Q: What surface does the binder cover on this target, a STAS/SEC14 domain-containing protein from Cytophagales?

Target sequence: MILYQKPYLTIEHDESLSCLIQRWKGFATSDQFREGIKQSVLYFEEKKINKLISDTKDFAVVKKDDTDWVASHATPIMVKNGLKYMAFILPTNVFTQVSVNNFKSKADDILQIQYFDDYSKAIHWLSSL

Starting binder, a 93-residue minibinder: MLENIELLKLIKDEEYGYYEFEFKGSHNGKSFAIYFVTDLDLESAQVQMVEGEEGEEINAEEMELIDYDDYDLDEDEVIEALKELAKEILEEL

Backbone model:
Amino acid sequence: MILYQKPYLTIEHDESLSCLIQRWKGFATSDQFREGIKQSVLYFEEKKINKLISDTKDFAVVKKDDTDWVASHATPIMVKNGLKYMAFILPTNVFTQVSVNNFKSKADDILQIQYFDDYSKAIHWLSSL
Amino acid sequence: MLENIELLKLIKDEEYGYYEFEFKGSHNGKSFAIYFVTDLDLESAQVQMVEGEEGEEINAEEMELIDYDDYDLDEDEVIEALKELAKEILEEL
């Protein structure tokens, strides 16, 4: 079920997996990125969700300040509301991979995070939990 | 301000409607790899920078994006300078 749809972000809920799915695409400003994250936080507060997929394969940029804010502010709220397992579909851009690594290094102690180069592999892992 | 800025790579993503620029540049004797992304009309942009020697490949596992204040740089000034350079580059194509 699609919960949120913008040119740069689709958020879906897979009820059978208890999973929220973020599909980031193209270019988003810092404000647009943070609004999408805030929406995701609201869905963790409203729904029974313990898994998150962040698909950034086709996402062009996530700057350091934004990943730091997600790790220090948004992620703890999602974990408080049930988040336990997070799959990243890694971006193809190496600069944005540096940003994703920065996030993981700060969030790895409060939830389980795994990287994938393919969406089907992420689904397979989350289905086994 | 960034100096010696050179374009290394330019990609236009028609599907999602943005430009990607990779530059190299320097400031206060330090070298940077620079990733600059704009919408197609160059109104919105973001920049990411990693410190590194000229010609050094970026290793996502070992490198960190810079904190601009640590390098005596202002992110907004860098963005505006790179927007102007991007406009010039695109006009010559």
């Amino acid at each position: 079920m699609i919960l949120y749809q913008k040119p740069y972000l689709t958020i879906e809920h897979d009820e059978s997996l208890s999973c929220l799915i973020q599909r980031w695409k193209g270019f988003a400003t810092s404000d647009q990125f943070r609004e999408g994250i805030k929406q995701s936080v609201l869905y963790f507060e409203e729904k029974k969700i313990n898994k998150l997929i962040s698909d950034t394969k086709d996402f062009a940029v996530v700057k350091k300040d934004d990943t730091d804010w997600v790790a220090s502010h948004a992620t703890p709220i999602m974990v408080k509301n049930g988040l336990k397992y997070m799959a990243f579909i890694l971006p193809t851009n190496v600069f944005t991979q540096v940003s994703v690594n920065n996030f993981k290094s700060k969030a790895d102690d409060i939830l389980q995070i795994q990287y994938f180069d393919d969406y089907s592999k992420a689904i397979h892992w989350l289905s086994s939990l | 301000m960034l100096e010696n800025i050179e374009l290394l790579k330019l990609i236009k993503d028609e599907e999602y409607g943005y430009y990607e620029f990779e530059f190299k540049g320097s400031h206060n004797g330090k070298s940077f790899a620079i990733y600059f992304v704009t919408d197609l009309d160059l109104e919105s942009a973001q920049v990411q920078m990693v410190e590194g020697e000229e010609g050094e490949e970026i290793n996502a596992e070992e490198m960190e994006l810079i904190d601009y204040d640590d390098y005596d740089l202002d992110e907004d000034e860098v963005i505006e300078a790179l927007k102007e350079l991007a406009k010039e580059i695109l006009e010559e194509l």

A: Its sheet and loops cover the target's loops around Phe27 and Ala60, and the helix carrying Val94, Phe95 and Val98. The patch is largely hydrophobic, bordered by the target's Lys25, Lys63 and Lys64. All structures and outcomes here are computed predictions of the interface, not measurements.

Q: What happens to the binder with isoleucine in place of Glu20, tyrosine in place of Ile58 and asparagine in place of Ile66?

A: It ranks far lower, with no reliable binding pose. Ile58 lies in a loop against the target's Val94 and Phe95, where a bulky ring may not fit. The other positions only graze the target, but their changes could also contribute. The starting design remains the current lead.

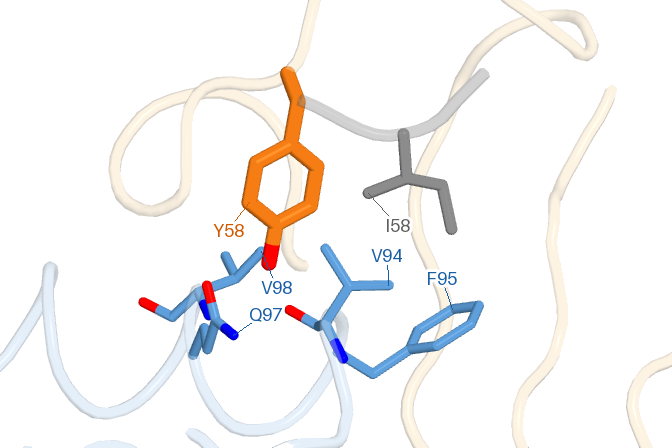
Tyrosine in place of Ile58, overlaid on the earlier pose near the target's Val94 and Phe95, with the old side chain gray, the new orange and target residues blue. Dashes in these pictures mark polar contacts in a single prediction; some don't hold up in repeat predictions, and the text doesn't count them.

Q: And asparagine in place of Tyr35, with glutamate in place of Gln46?

A: The modelled interface improves, making this the current lead. Both positions are on strands. Asn35 keeps the hydrogen bond to the target's Ala60 backbone, while the binder's Glu20 takes over bonding to the target's Asn93, perhaps using space the ring vacates. Glu46 trades a backbone hydrogen bond at the target's Ala28 for one at Ser30, and also reaches Thr29. The binder's Gln48 gains a bond to the target's Phe95 backbone. Neither change can be credited alone.

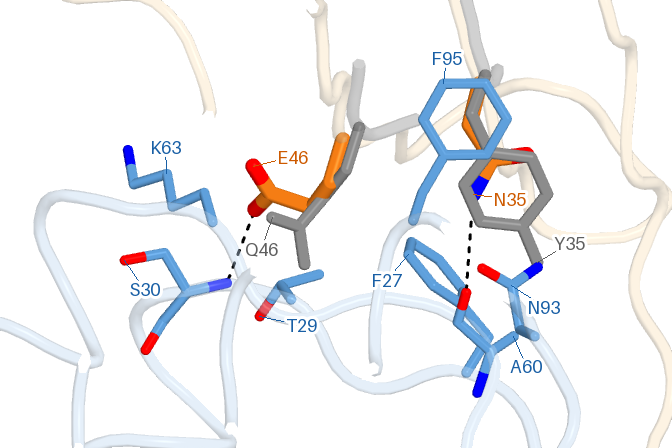
Glutamate in place of Gln46 and asparagine in place of Tyr35, with the target's Phe27, Ser30, Ala60, Asn93 and Phe95.

Q: What about aspartate in place of Tyr16 and methionine in place of Ile58?

A: This is a better predicted binder and becomes the current lead. In its loop, Asp16 gives up tyrosine's contacts with the target's Gly26 and Asp58 but forms a salt bridge with Lys25. Met58 covers the same residues as isoleucine, so the charge pair is the likelier explanation.

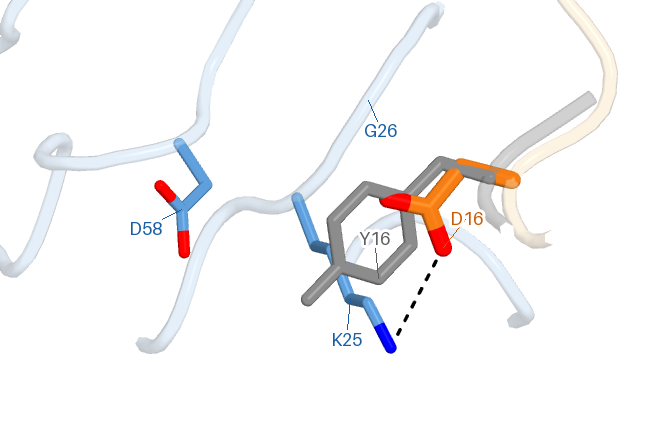
Aspartate in place of Tyr16, near the target's Lys25, Gly26 and Asp58.

Q: Suppose we have isoleucine in place of Ala45, aspartate in place of Glu46 and methionine in place of Glu61?

A: The calculation strongly disfavors that, and finds no dependable pose. A shorter acid at 46 may fail to reach the target's Ser30 backbone, and isoleucine could crowd the binder's own fold. Glu61 only brushes the target's Asn101.

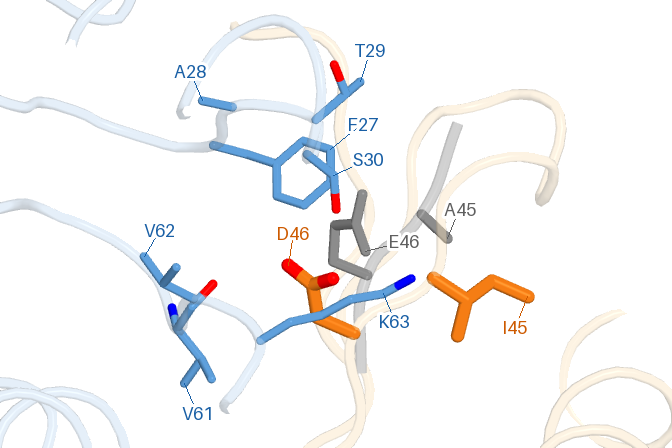
Aspartate in place of Glu46 and isoleucine in place of Ala45, near the target's Phe27, Thr29 and Ser30.

Q: How about alanine in place of Gly25 and serine in place of Thr38?

A: The ranking is essentially unchanged, so the current lead stays. The binder's position 25 has no lasting target contact, and either residue at 38 just skims the target's Phe27. New contacts elsewhere, from the binder's Val50 and Asp67, bring no clear benefit.

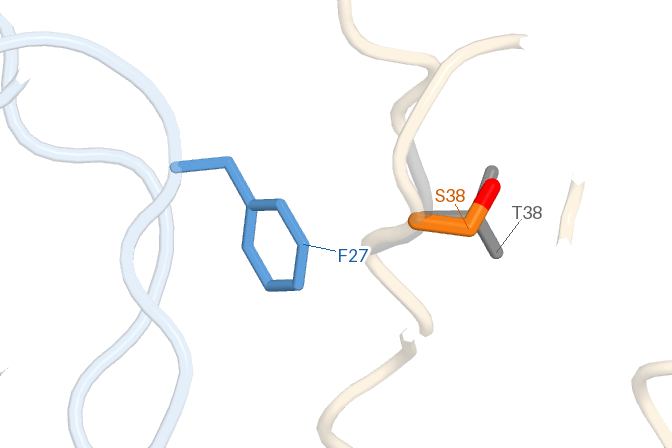
Serine in place of Thr38, beside the target's Phe27.

Q: What follows from arginine in place of Glu22 and asparagine in place of Val47?

A: A far poorer predicted binder, with no convincing pose. Glu22 rests against the target's Phe95, and arginine alters both its size and charge. Val47 hardly meets the target, but asparagine is less suited to a strand and may weaken the sheet.

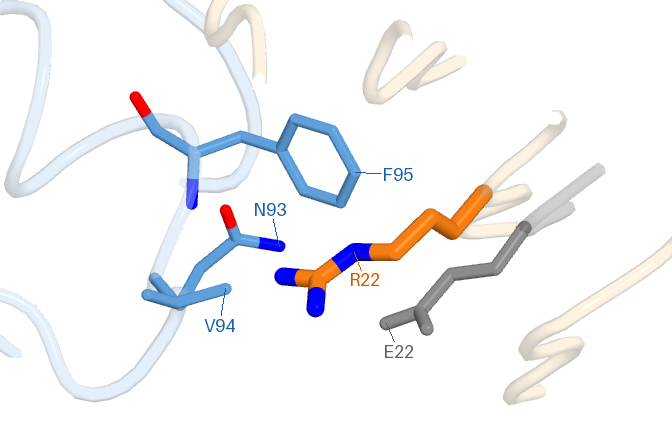
Arginine in place of Glu22, overlaid on the earlier pose near the target's Asn93, Val94 and Phe95.

Q: And glutamate in place of Val37, leucine in place of Asp39 and histidine in place of Glu61?

A: This design ranks much lower, and its placement is uncertain. Val37 sits on a strand against the target's Phe27, Ala60 and Val61, a nonpolar spot where burying a charge is probably costly. Leucine also alters a contact with that Phe27, so the blame may be shared.

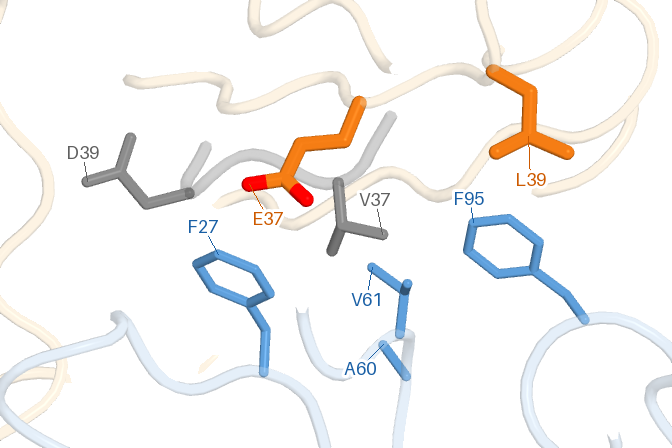
Glutamate in place of Val37 and leucine in place of Asp39, near the target's Phe27, Ala60 and Val61.

Q: What of methionine in place of Thr38 and tryptophan in place of Ala45?

A: The modelled interface deteriorates sharply, leaving no trustworthy pose. Both original residues scarcely reach the target's Phe27, so lost contacts explain little. Larger side chains on these adjacent strands may disturb the binder's fold.

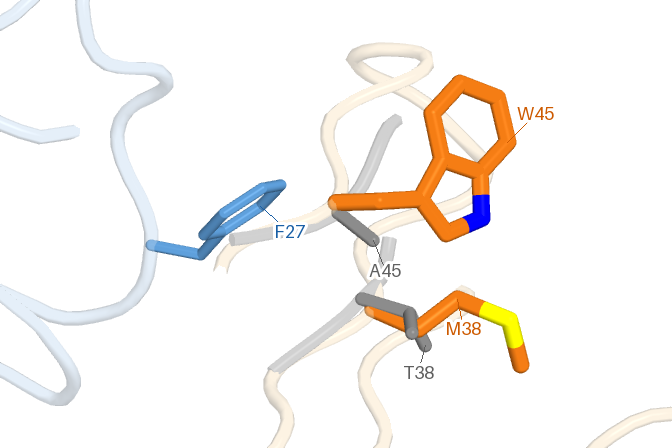
Methionine in place of Thr38 and tryptophan in place of Ala45, overlaid on the earlier pose beside the target's Phe27.

Q: How does it fare with aspartate in place of Glu22 and lysine in place of Gln48?

A: It is heavily disfavored by the calculation, which cannot place it confidently. Gln48 reaches from its strand to hydrogen-bond with the target's Ser99 and the backbones of Val62 and Phe95. An amide both donates and accepts such bonds, whereas lysine only donates and adds a charge. Shortening Glu22 may also cost contact with the target's Phe95.

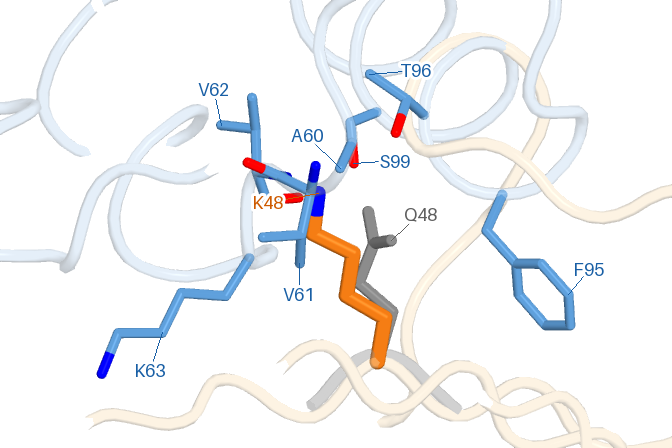
Lysine in place of Gln48, overlaid on the earlier pose among the target's Val62, Phe95 and Ser99.

Q: And glutamate in place of Asn35, with tyrosine in place of Val37?

A: That is a poorer predicted binder. Both new residues hydrogen-bond to the target's Asn93, but the binder's Glu20 no longer does, and position 35 loses its bond to the target's Ala60 backbone. The binder's Glu22 and Ala33 also leave the target's Phe95, suggesting that the added bulk shifts the sheet.

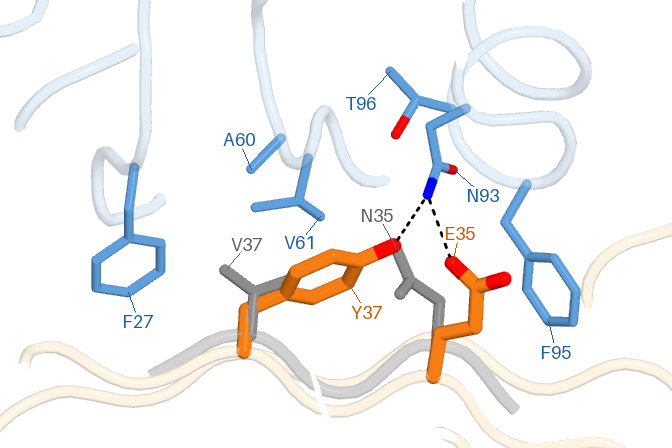
Tyrosine in place of Val37 and glutamate in place of Asn35, with the target's Ala60, Asn93 and Phe95.

Q: What about isoleucine in place of Leu8, histidine in place of Asp16 and valine in place of Met58?

A: It ranks about level with the current lead, which is kept. Position 8 makes no steady target contact, and Val58 still covers the target's Val94 and Phe95. His16 exchanges the salt bridge for contact with the target's Gly26, so either the bridge is dispensable or another change compensates.

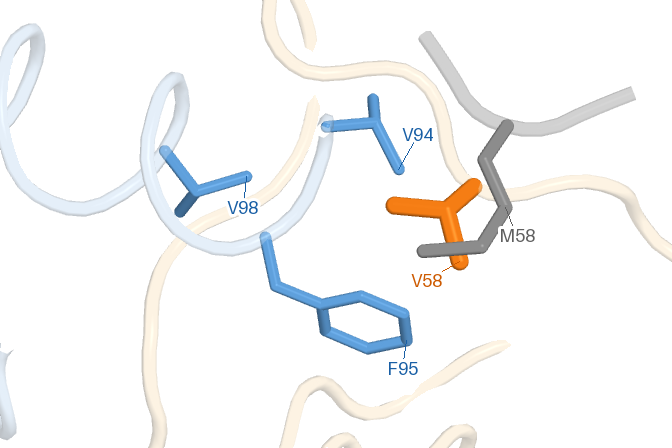
Valine in place of Met58, near the target's Val94, Phe95 and Val98.

Q: Then alanine in place of Gly25, glutamate in place of Ser44 and valine in place of Met58?

A: The calculation favors this design, and it becomes the current lead. The longer Glu44 extends from its strand to the target's Thr29 while keeping contact with Phe27. Ala25 and Val58 gain no new partners, and each appears in an earlier neutral design. That points to Glu44, without isolating it.

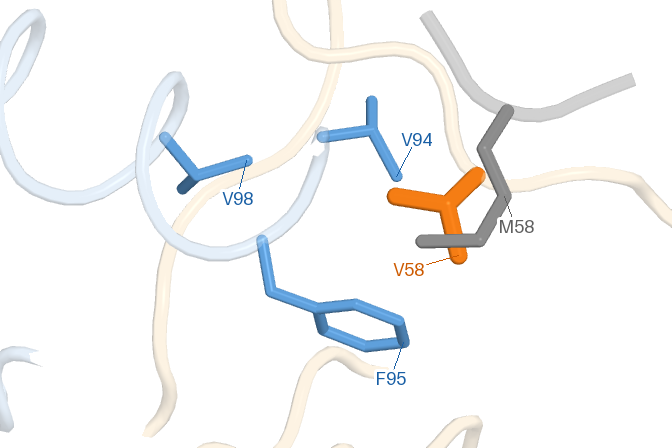
Valine in place of Met58, beside the target's Val94, Phe95 and Val98.

Q: What happens with phenylalanine in place of Asn35 and methionine in place of Asp39?

A: The design ranks far lower and has no credible pose. Phenylalanine lacks the polar group with which both tyrosine and asparagine bond to the target's Ala60 backbone, a plausible cause. Methionine also removes an acid beside the target's Phe27, which may matter too.

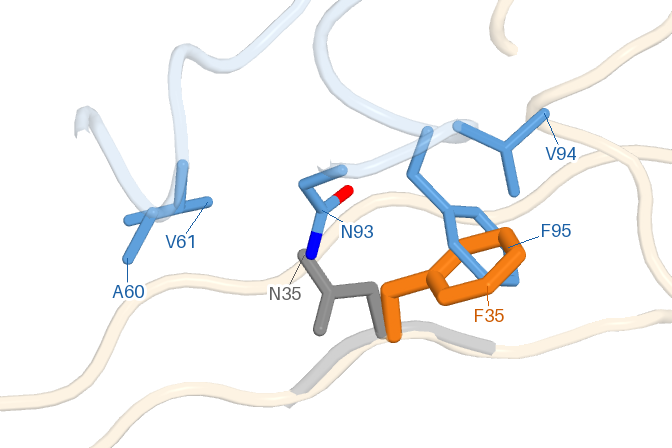
Phenylalanine in place of Asn35, overlaid on the earlier pose near the target's Ala60, Asn93 and Phe95.

Q: And proline in place of Ala60, glutamate in place of Asp67 and methionine in place of Glu75?

A: The modelled interface deteriorates. Pro60 keeps its loop's contacts and adds the target's Val94. Glu67 retains a salt bridge with the target's Lys64, but now lies near Asp68 as well as Asp65, both like charges. Met75, on the binder's helix, loses the salt bridge with the target's Lys63. Poorer charge matching is a reasonable inference.

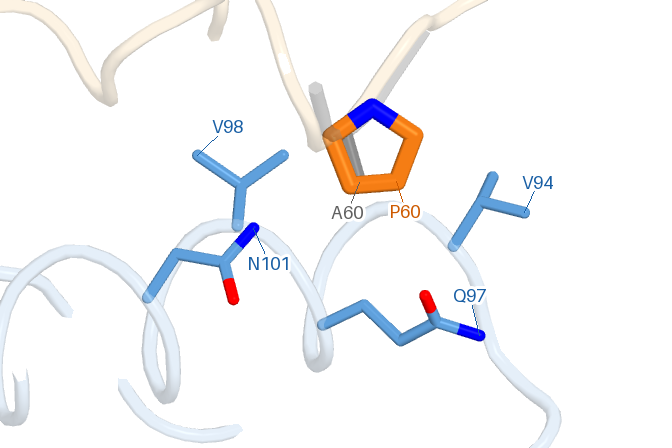
Proline in place of Ala60, with the target's Val94, Gln97, Val98 and Asn101.

Q: What about asparagine in place of Asp16, methionine in place of Gln48 and leucine in place of Glu64?

A: This is a much poorer predicted binder. Met48 fills the same site but loses all of glutamine's hydrogen bonds, and the binder's Asn35 lets go of the target's Ala60 backbone. Asn16 loses its salt bridge, a loss the histidine design tolerates, and position 64 stays peripheral. Suspicion therefore falls mainly on Met48.

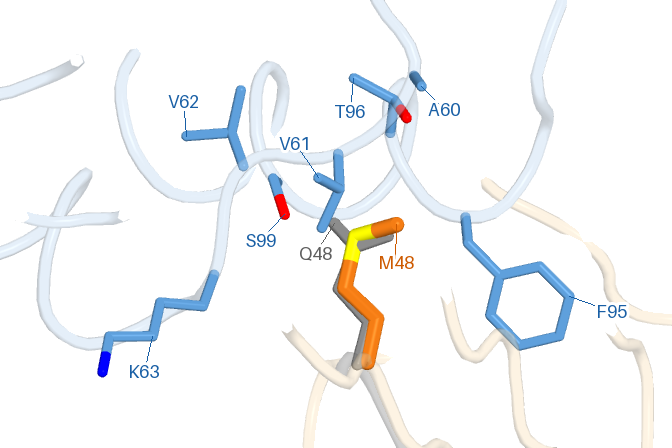
Methionine in place of Gln48, among the target's Val62, Phe95, Thr96 and Ser99.

Q: And glutamate in place of Asp16, with histidine in place of Ser31?

A: The calculation finds little difference, and the current lead stands. Either acid pairs with the target's Lys25, and the binder's strand position 31 makes no lasting target contact.

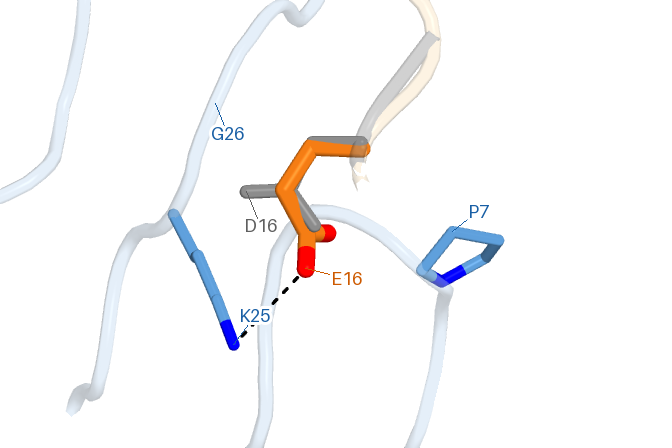
Glutamate in place of Asp16, near the target's Lys25 and Gly26.

Q: Which design is best overall?

A: The one carrying Asp16, Ala25, Asn35, Glu44, Glu46 and Val58. It ranks far higher than the start, with a confidently predicted interface.

Final sequence: MLENIELLKLIKDEEDGYYEFEFKASHNGKSFAINFVTDLDLEEAEVQMVEGEEGEEVNAEEMELIDYDDYDLDEDEVIEALKELAKEILEEL

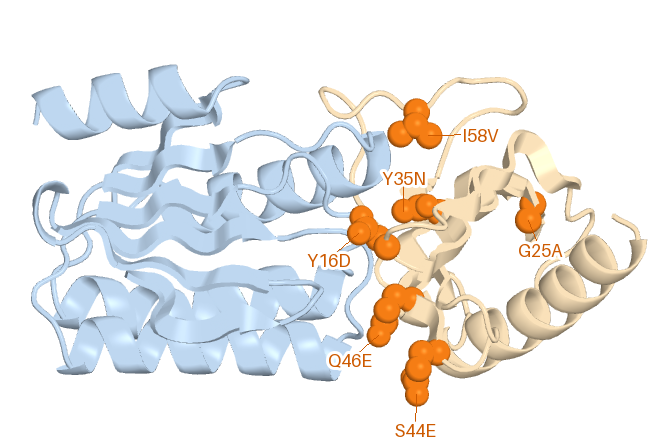
The whole final complex, with the target pale blue, the binder pale orange and side chains that differ from the start as orange spheres.

Q: What does this target want from a binder?

A: The predictions favor hydrophobic contact combined with well-placed hydrogen bonds, though grouped changes leave individual roles uncertain. At the center, they favor Gln48 bonding to the target's Val62, Phe95 and Ser99, and Asn35 bonding to its Ala60 backbone. The binder's Tyr18 and compact Val37 cover the target's Phe27, while valine, isoleucine or methionine at 58 covers its Val94 and Phe95.

Around the edge, they favor glutamates at 44 and 46 reaching the target's Thr29, and acids at 16, 67 and 75 facing its lysines. They disfavor designs that replace Gln48 or Glu22, remove the backbone bond at 35, put charge or bulk at 37, or enlarge Ala45.